# Nanobody Side Chains at the Surface of an Rrf2 Family Protein

The target was an Rrf2 family protein from the Terrabacteria group.

Target sequence: MKYSTKLSDALHILAFLSMGAGQRITSAKIAESVKTNPAYIRQLMAALKSAGIITSSQGQANAELTRQPGEITVLDVYRAIEGNKPLLHWDIDTNPECGVGIYVQLSIADFYQEIQRAAEQKMQTITLQDIIDRYGKKLDELEQKSK

Starting nanobody, numbered sequentially along its chain: EVQLVESGGGLVQAGGSLRLFCAASGFDFSVFHFAWLRQAPGKRREWVADIGFFGYTNYADSVKDRFTISRDNAKNTVSLQMNSLKPEDTAIYFCARARVLPPNREALVNDPDTYWGQGTQVTVSS

Folding the sequences together gives this model.
């Protein structure tokens, strides 16, 4: 199974929207940047809208953030996109007739929940503004190296 | 070094047209937004138009349908085509490079990340 990229893709969408207020960034343009299809981008934007992180009017190309980038945490976006799904998935399809295998999976699940709680605590401290600020620092580094 | 150099200004009669150019150098042109702002004598610098790094454009109501902003990533230039010019368009026009376009575009004036050109004078006679 592959790890979900939905959180990364959603943060990518939000970063683009936050860097150009009043810019009509189409789902096609975002999909090109993410290297994916526009229908997937529209699904992510619908989830973000349903969670109240963005608004849009008729003609989806006018999506806007509902609040300042510093008021949007990575945890807010994670919940909007994944709901209650954890970052790590334990294998529930192991042989139910193997008692050792059942207890091993239950033990793994306990530690996965500890990892999940720690990850969510960290996600709550990181804002969209932090991501945009770091983007700016990386651009500054490139300008210094091009000298 | 980051440089923005405006050109194309001059004297023109009302109803006429001018095309301004902004030549950019010293940075990766393709990842920035660009804006034109203008300053009339005795007034604040005001936003005229901007173009995002994906090429989407926005215009102040006062210039909408008369002015057209464009960018050429191959030549590292931003242009402003100004048609149907009016005396109230008389100002010094400045090219600006922006990492982020704020909702209130006048906030660019005080943003330390904004780089400005020297400006080019446009004078529209009645």
């Amino acid at each position: 199974m592959k790890y979900s990229t939905k959180l990364s893709d959603a943060l990518h969408i939000l970063a683009f929207l936050s860097m150009g207020a009043g810019q009509r960034i189409t789902s096609a343009k975002i999909a090109e940047s993410v290297k994916t299809n526009p229908a997937y981008i529209r699904q992510l934007m619908a989830a973000l809208k349903s969670a109240g992180i963005i608004t849009s009017s008729q003609g989806q190309a006018n999506a806007e953030l509902t609040r300042q980038p510093g008021e949007i945490t990575v945890l807010d976006v994670y919940r909007a996109i994944e709901g209650n799904k954890p970052l790590l998935h334990w294998d529930i399809d192991t042989n139910p007739e193997c008692g050792v295998g059942i207890y091993v999976q239950l033990s793994i699940a306990d530690f996965y929940q500890e990892i999940q709680r720690a990850a969510e605590q960290k996600m709550q401290t990181i804002t969209l503004q932090d991501i945009i600020d770091r983007y700016g620092k990386k651009l500054d580094e490139l300008e210094q190296k091009s000298k | 070094e980051v440089q923005l150099v405006e050109s194309g200004g001059g004297l023109v009669q009302a109803g006429g047209s001018l095309r301004l150019f902004c030549a950019a150098s010293g940075f990766d042109f393709s990842v920035f937004h660009f804006a034109w702002l203008r300053q009339a004598p005795g007034k604040r610098r005001e936003w005229v138009a901007d173009i995002g790094f994906f090429g989407y454009t926005n215009y102040a109501d006062s210039v909408k349908d008369r002015f057209t902003i464009s960018r050429d990533n191959a030549k590292n230039t931003v242009s402003l085509q100004m048609n149907s010019l009016k005396p109230e368009d008389t100002a010094i026009y400045f090219c600006a490079r922006a990492r982020v376009l704020p909702p209130n575009r006048e906030a660019l004036v005080n943003d330390p990340d904004t780089y400005w050109g020297q400006g080019t004078q446009v004078t529209v006679s009645s």

Every structure and every shift in binding described here came from computation, not from measurement.

## CDR2 and the arginines of CDR3

The first design put tryptophan in place of Phe53, a residue in the nanobody's CDR2 that rested against the target's Met19. It ranked higher than the starting nanobody and became the current lead.

Trp53 kept the Met19 contact and also reached the target's Phe16, so the larger ring probably covered this hydrophobic patch more fully. The gain came even though, in this model, the nanobody's Phe54 lost its packing against target Ile25, as did Leu101 against target Gly20.

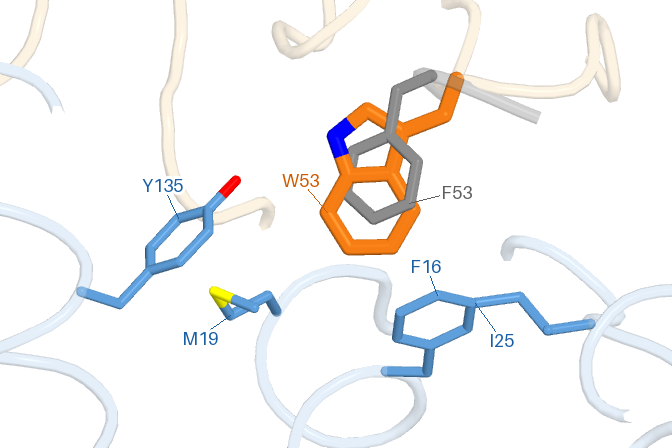
Tryptophan in place of Phe53, with the old side chain in gray, the new one in orange, and target residues Phe16, Met19, Ile25 and Tyr135 in blue. Dashes in these pictures mark polar contacts in a single prediction; only those that persist from model to model count as bonds in the text.

The next mutation was histidine in place of Arg99 in CDR3. The arginine lay along the target's Tyr135, Gly136 and Leu139 and formed a salt bridge with its Asp140. Predicted affinity decreased sharply, and the lead kept Arg99.

The variant could not be placed on the target with confidence. Histidine is shorter than arginine and mostly uncharged at neutral pH, so it was unlikely to reproduce both the packing and the charge pair.

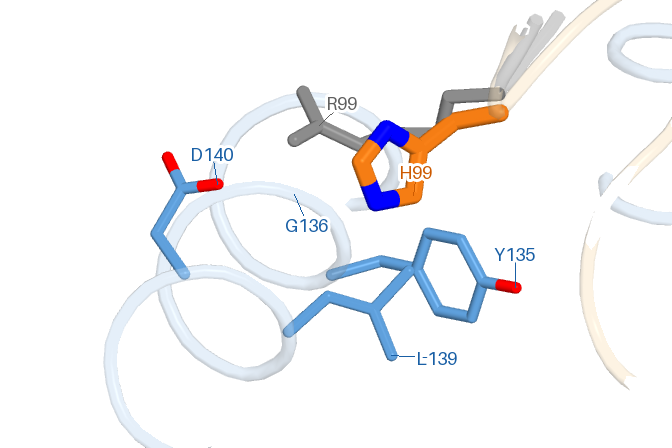
Histidine in place of Arg99, overlaid on the lead's pose beside target Tyr135, Gly136, Leu139 and Asp140.

A second CDR3 arginine, Arg97, formed a salt bridge with the target's Glu143. With serine in place of Arg97, the design ranked far lower than the current lead and was set aside. No reliable binding arrangement emerged. A serine hydroxyl has neither the reach nor the charge of arginine, which made the loss of the salt bridge a likely cause.

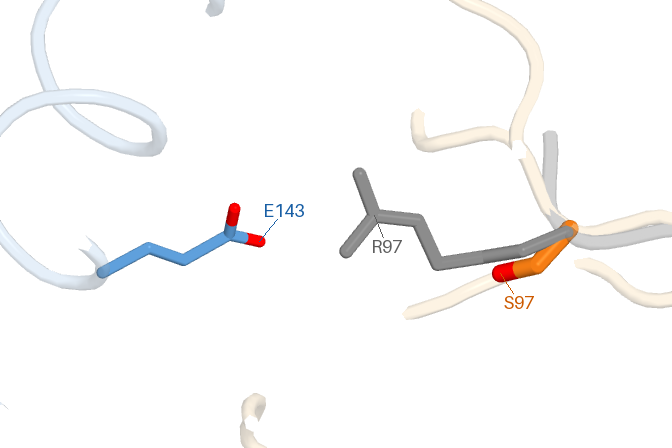
Serine in place of Arg97, overlaid on the lead's pose near target Glu143.

Another design combined asparagine in place of Arg97 with glutamate in place of Pro102. Arg97 was paired with target Glu143, while Pro102, farther along CDR3, only grazed target Ala21. The pair brought a large decrease in predicted affinity, and neither mutation was kept.

The modelled complex was again uncertain. Asparagine cannot form a salt bridge, and replacing a proline may have loosened the loop, but the two effects could not be separated.

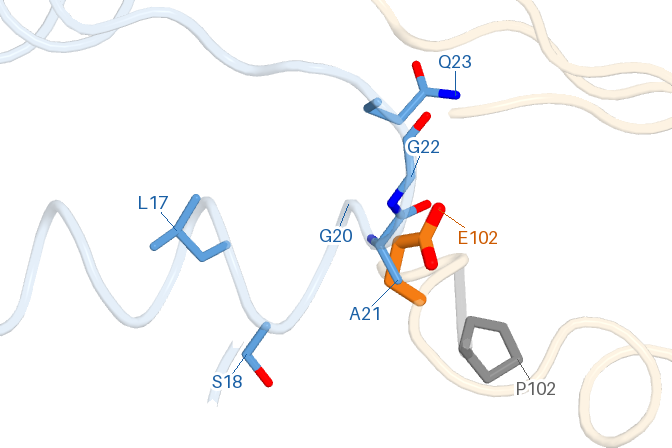
Glutamate in place of Pro102, superimposed on the lead's pose with target Ala21 and its neighbors, including Gly20, Gly22 and Gln23.

## CDR1 and the target's C-terminal helix

In CDR1, leucine was put in place of Val31, which packed against the target's Leu139. This design ranked higher, so the current lead now carried both Leu31 and Trp53.

Leu31 made only glancing contact with the target's Tyr135 and Leu139. A longer aliphatic side chain was chemically compatible with these neighbors, but the contacts did not explain the improvement.

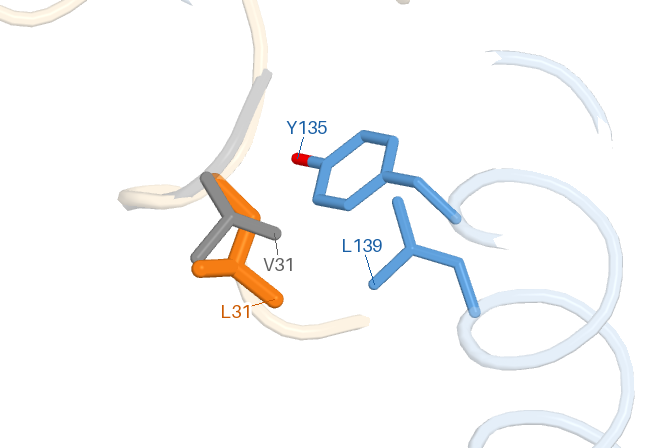
Leucine in place of Val31, beside target Tyr135 and Leu139.

The adjacent nanobody residue, Phe32, also leaned on target Leu139. Tyrosine in place of Phe32 left predicted affinity about the same, and the lead retained phenylalanine.

Tyr32 preserved the packing and added a hydrogen bond to the target's Glu143. An exposed hydrogen bond often yields little, because both partners must give up bonds to water, and that may have been the case here.

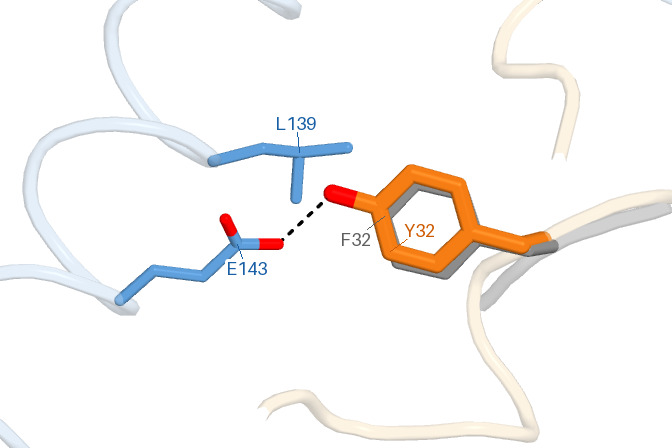
Tyrosine in place of Phe32, with target Leu139 and Glu143.

At the start of CDR1 came tyrosine in place of Gly26, a residue that just brushed the target's Glu143. The design ranked about level with the current lead and was not carried forward. Tyr26 found no lasting contact with the target, which suggested that the position had room for a ring but offered it no partner.

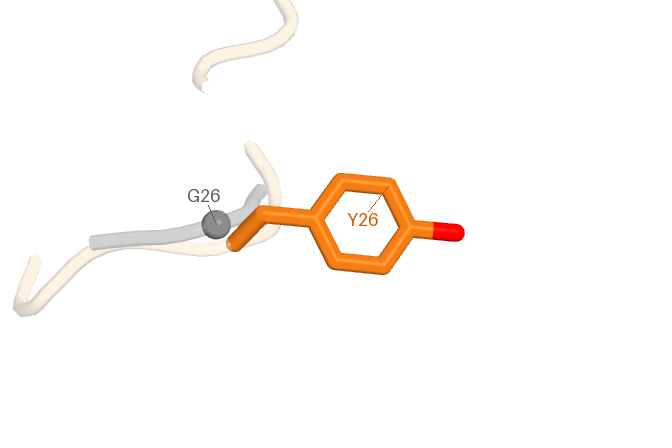
Tyrosine in place of Gly26, with no target residue near enough to be drawn.

## Around the target's Met19 and Gln23

The following design had valine in place of Leu31 and glycine in place of Phe54. Leu31 lightly touched target Tyr135 and Leu139, and Phe54 in CDR2 packed against target Phe16 and Lys29. It ranked far lower, leaving the lead unchanged.

The prediction gave no trustworthy pose. Because Val31 merely restored the previous lead, which had ranked above the start, the glycine probably accounted for most of the fall. It removed the whole aromatic side chain and may also have made CDR2 more flexible.

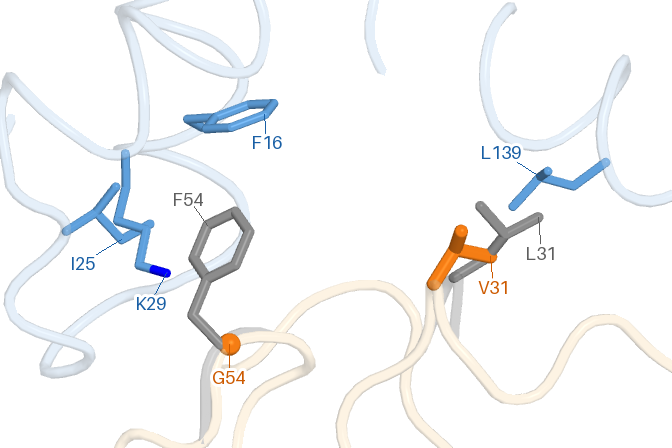
Glycine in place of Phe54 and valine in place of Leu31, overlaid on the lead's pose with target Phe16, Ile25, Lys29 and Leu139.

In CDR3, tyrosine was tried in place of Val100, which sat against the target's Met19. Predicted affinity decreased greatly, and valine stayed.

Tyr100 still touched Met19, added packing against the target's Ile132 and Tyr135, and formed a hydrogen bond to the Ile132 backbone. These contacts did not account for the loss. Fitting a bulky ring where a compact, branched side chain had been may have strained the loop, and a richer set of contacts was no guarantee of a higher rank.

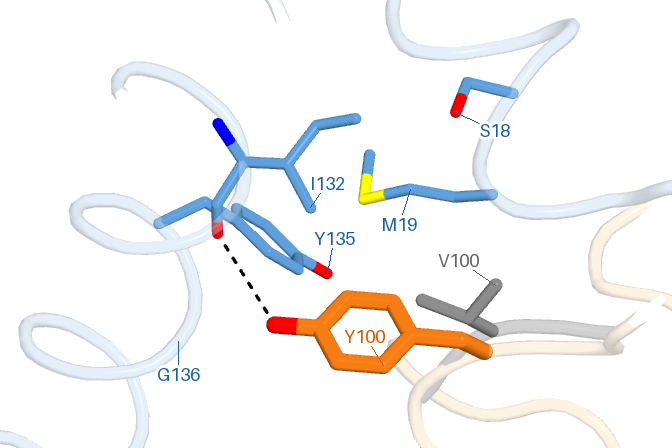
Tyrosine in place of Val100, among target Ser18, Met19, Ile132, Tyr135 and Gly136.

The next design carried asparagine in place of Asp50, a CDR2 residue in marginal contact with the target's Gln23. Its rank was essentially unchanged, and the mutation was not adopted.

Asn50 touched Gln23 just as lightly. Elsewhere, the nanobody's Asn58 gained a hydrogen bond to that glutamine, while Phe27 and Phe32 lost their packing against target Glu143 and Leu139, respectively. The negative charge at position 50 appeared to matter little.

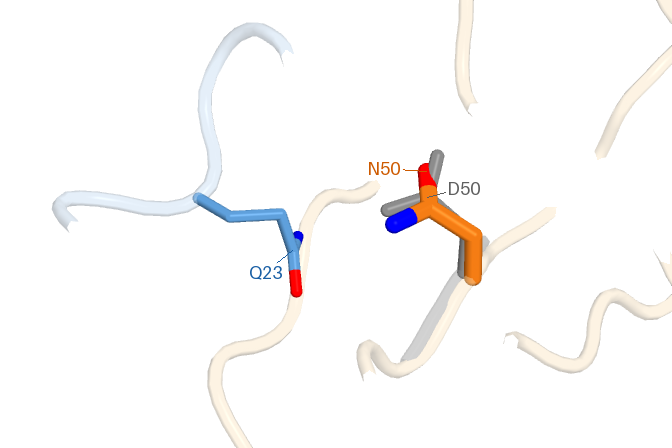
Asparagine in place of Asp50, next to target Gln23.

Asparagine was then put in place of Leu101. This CDR3 residue made main-chain hydrogen bonds with the backbone of the target's Met19 and Ala21, and it packed against target Gln23. The design ranked far below the current lead and was dropped.

Its position on the target was poorly defined. Although asparagine has the same backbone groups as leucine, the nonpolar side chain may have been needed to hold those groups against the target's loop.

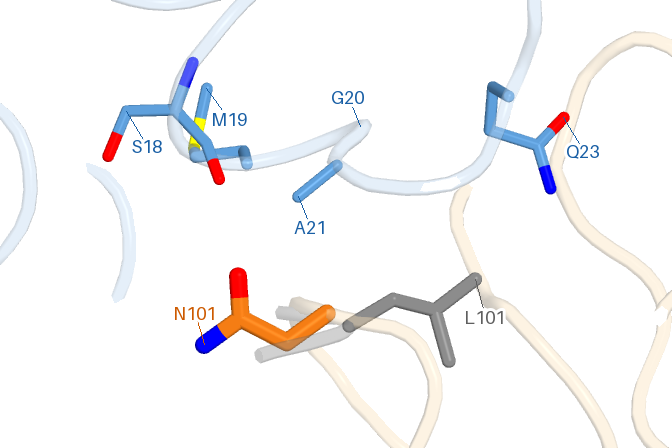
Asparagine in place of Leu101, with target Ser18, Met19, Gly20, Ala21 and Gln23.

Back in CDR2, histidine went in place of Gly52, whose backbone formed a hydrogen bond to the target's Gln23. A steep decrease in predicted affinity followed, so glycine was retained. No convincing complex was predicted. Glycine permits close approach and unusual backbone angles, and an imidazole ring could have interfered with either.

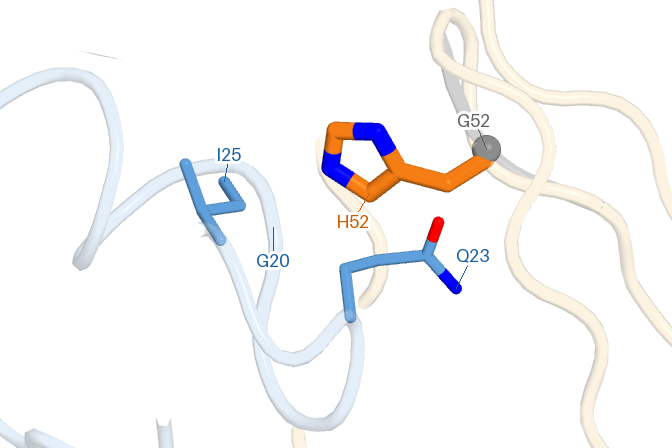
Histidine in place of Gly52, superimposed on the lead's pose near target Gly20, Gln23 and Ile25.

## The salt bridges and their neighbors

Glutamate in place of Arg97 reversed the charge of the nanobody residue paired with target Glu143. This design ranked far lower and did not replace the lead.

Its pose was too uncertain for contacts to be assigned. Two neighboring carboxylates would be expected to repel, but neutral serine had also caused a large drop. The simplest reading of all the variants at position 97 was that they lacked arginine's long, positively charged side chain.

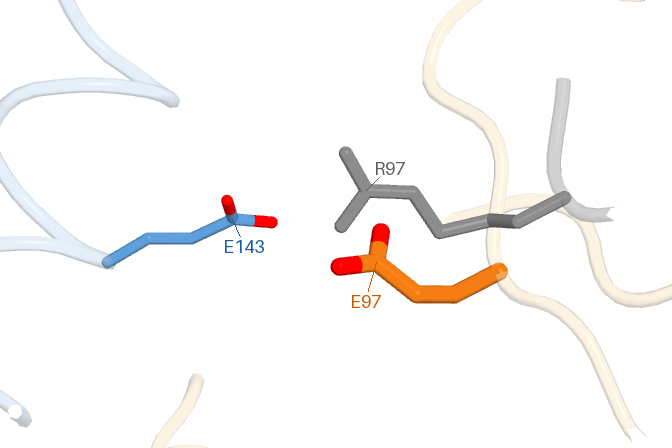
Glutamate in place of Arg97, shown with target Glu143.

Two CDR3 mutations came together next: phenylalanine in place of Arg99 and serine in place of Arg105. Arg99 ran across target Tyr135, Gly136 and Leu139 to pair with Asp140, and Arg105 donated a hydrogen bond to the backbone of target Ala21. Predicted affinity decreased by a wide margin, and both arginines remained in the lead.

The model offered no dependable placement. Phenylalanine could supply nonpolar surface but no salt bridge, and serine was probably too short to reach Ala21. The share of the loss due to each was unknown.

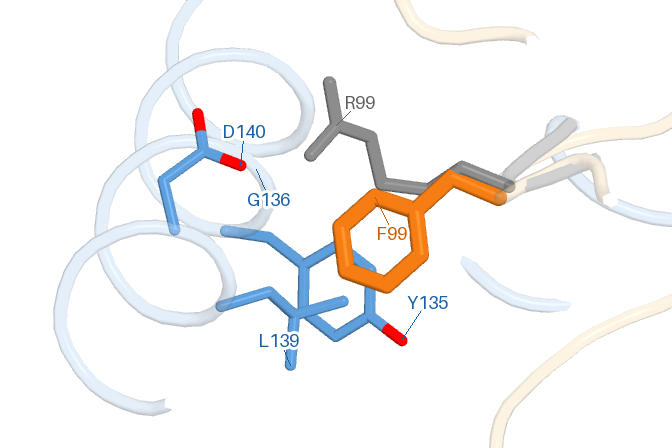
Phenylalanine in place of Arg99, overlaid on the lead's pose with target Tyr135, Gly136, Leu139 and Asp140.

Another design paired tyrosine in place of Phe32 with valine in place of Ala98. Phe32 rested on the target's Leu139, whereas Ala98 in CDR3 had no consistent contact with the target. The combination ranked higher and became the current lead.

Tyr32 again packed against Leu139 and hydrogen-bonded to target Glu143. Val98 made no stable target contact, and the nanobody's Arg99 lost its packing against target Tyr135. Since Tyr32 alone had made little difference, the gain seemed to require Val98, acting either by itself or with the tyrosine. The valine may have steadied CDR3 between Arg97 and Arg99, although the contacts did not show this.

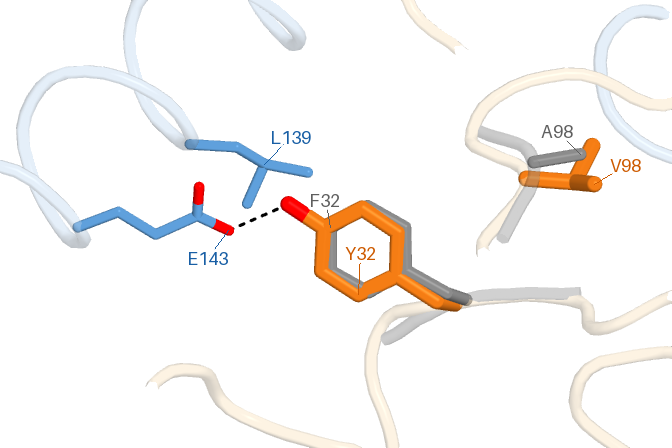
Tyrosine in place of Phe32 and valine in place of Ala98, with target Leu139 and Glu143.

On this lead, alanine was put in place of Tyr32 and methionine in place of Arg99. Both old residues touched the target's Leu139. Tyr32 also bonded to target Glu143, and Arg99 contacted target Gly136 and paired with Asp140. The design ranked far lower and was discarded.

No binding mode could be assigned with confidence. Methionine offers a long, flexible chain without arginine's charge, and alanine lacks both ring and hydroxyl, so either mutation could have undermined the contact with this helix.

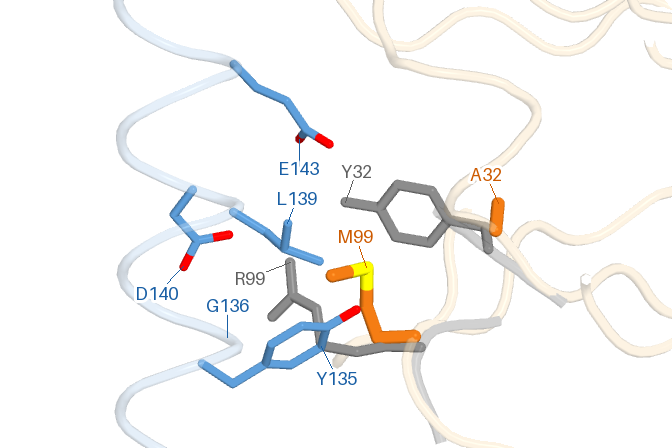
Methionine in place of Arg99 and alanine in place of Tyr32, overlaid on the lead's pose with target Tyr135, Gly136, Leu139, Asp140 and Glu143.

A further design had aspartate in place of His33 and lysine in place of Arg99. His33 in CDR1 hydrogen-bonded to the backbone of target Met19, while Arg99 packed against target Gly136 and Leu139 and bridged to Asp140. Predicted affinity decreased sharply, and the lead stood.

The geometry of the complex was unresolved. Lysine kept the positive charge but lacked arginine's flat guanidinium group, and aspartate may have put an unfavorable charge beside the target's backbone. With both changed at once, it remained unclear whether lysine alone could serve at position 99.

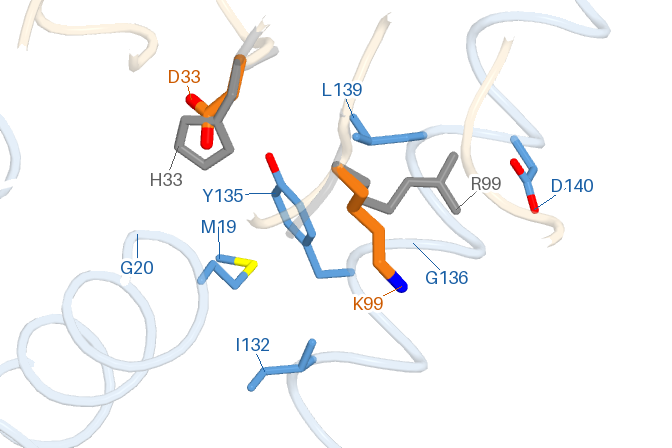
Lysine in place of Arg99 and aspartate in place of His33, superimposed on the lead's pose with target residues including Met19, Gly136, Leu139 and Asp140.

## The interface as a whole

The best design overall carried Leu31, Tyr32, Trp53 and Val98. It ranked far higher than the starting nanobody, and its interface was predicted with confidence.

Final sequence: EVQLVESGGGLVQAGGSLRLFCAASGFDFSLYHFAWLRQAPGKRREWVADIGWFGYTNYADSVKDRFTISRDNAKNTVSLQMNSLKPEDTAIYFCARVRVLPPNREALVNDPDTYWGQGTQVTVSS

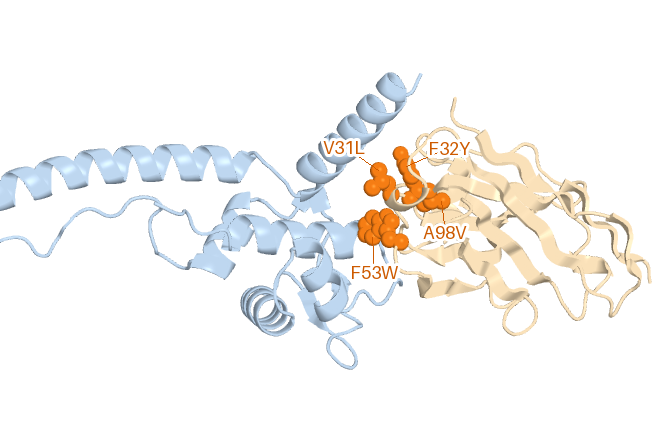
The whole final complex, with the target in pale blue, the nanobody in pale orange, and the side chains that differ from the start as orange spheres.

The predictions favored a binder that engaged two regions of the target. Along the C-terminal helix, they favored arginines at nanobody positions 97 and 99, paired with target Glu143 and Asp140, respectively. Aromatic rings at positions 27 and 32 packed against the same helix. Leucine at 31 and valine at 98, the latter tested only alongside Tyr32, helped despite having little or no direct contact.

From target Phe16 to Lys29, the predictions favored large aromatic side chains in CDR2, with tryptophan at 53 and phenylalanine at 54, next to a glycine at 52. In CDR3 they favored a compact valine at 100 and a nonpolar leucine at 101. The nanobody's His33, Tyr56, Asn58 and Arg105 added hydrogen bonds to this region, though none was varied on its own.

The changes to avoid, according to these predictions, were replacing either salt-bridging arginine, adding bulk at nanobody position 52 or 100, removing the ring at 54, and putting a small polar side chain at 101.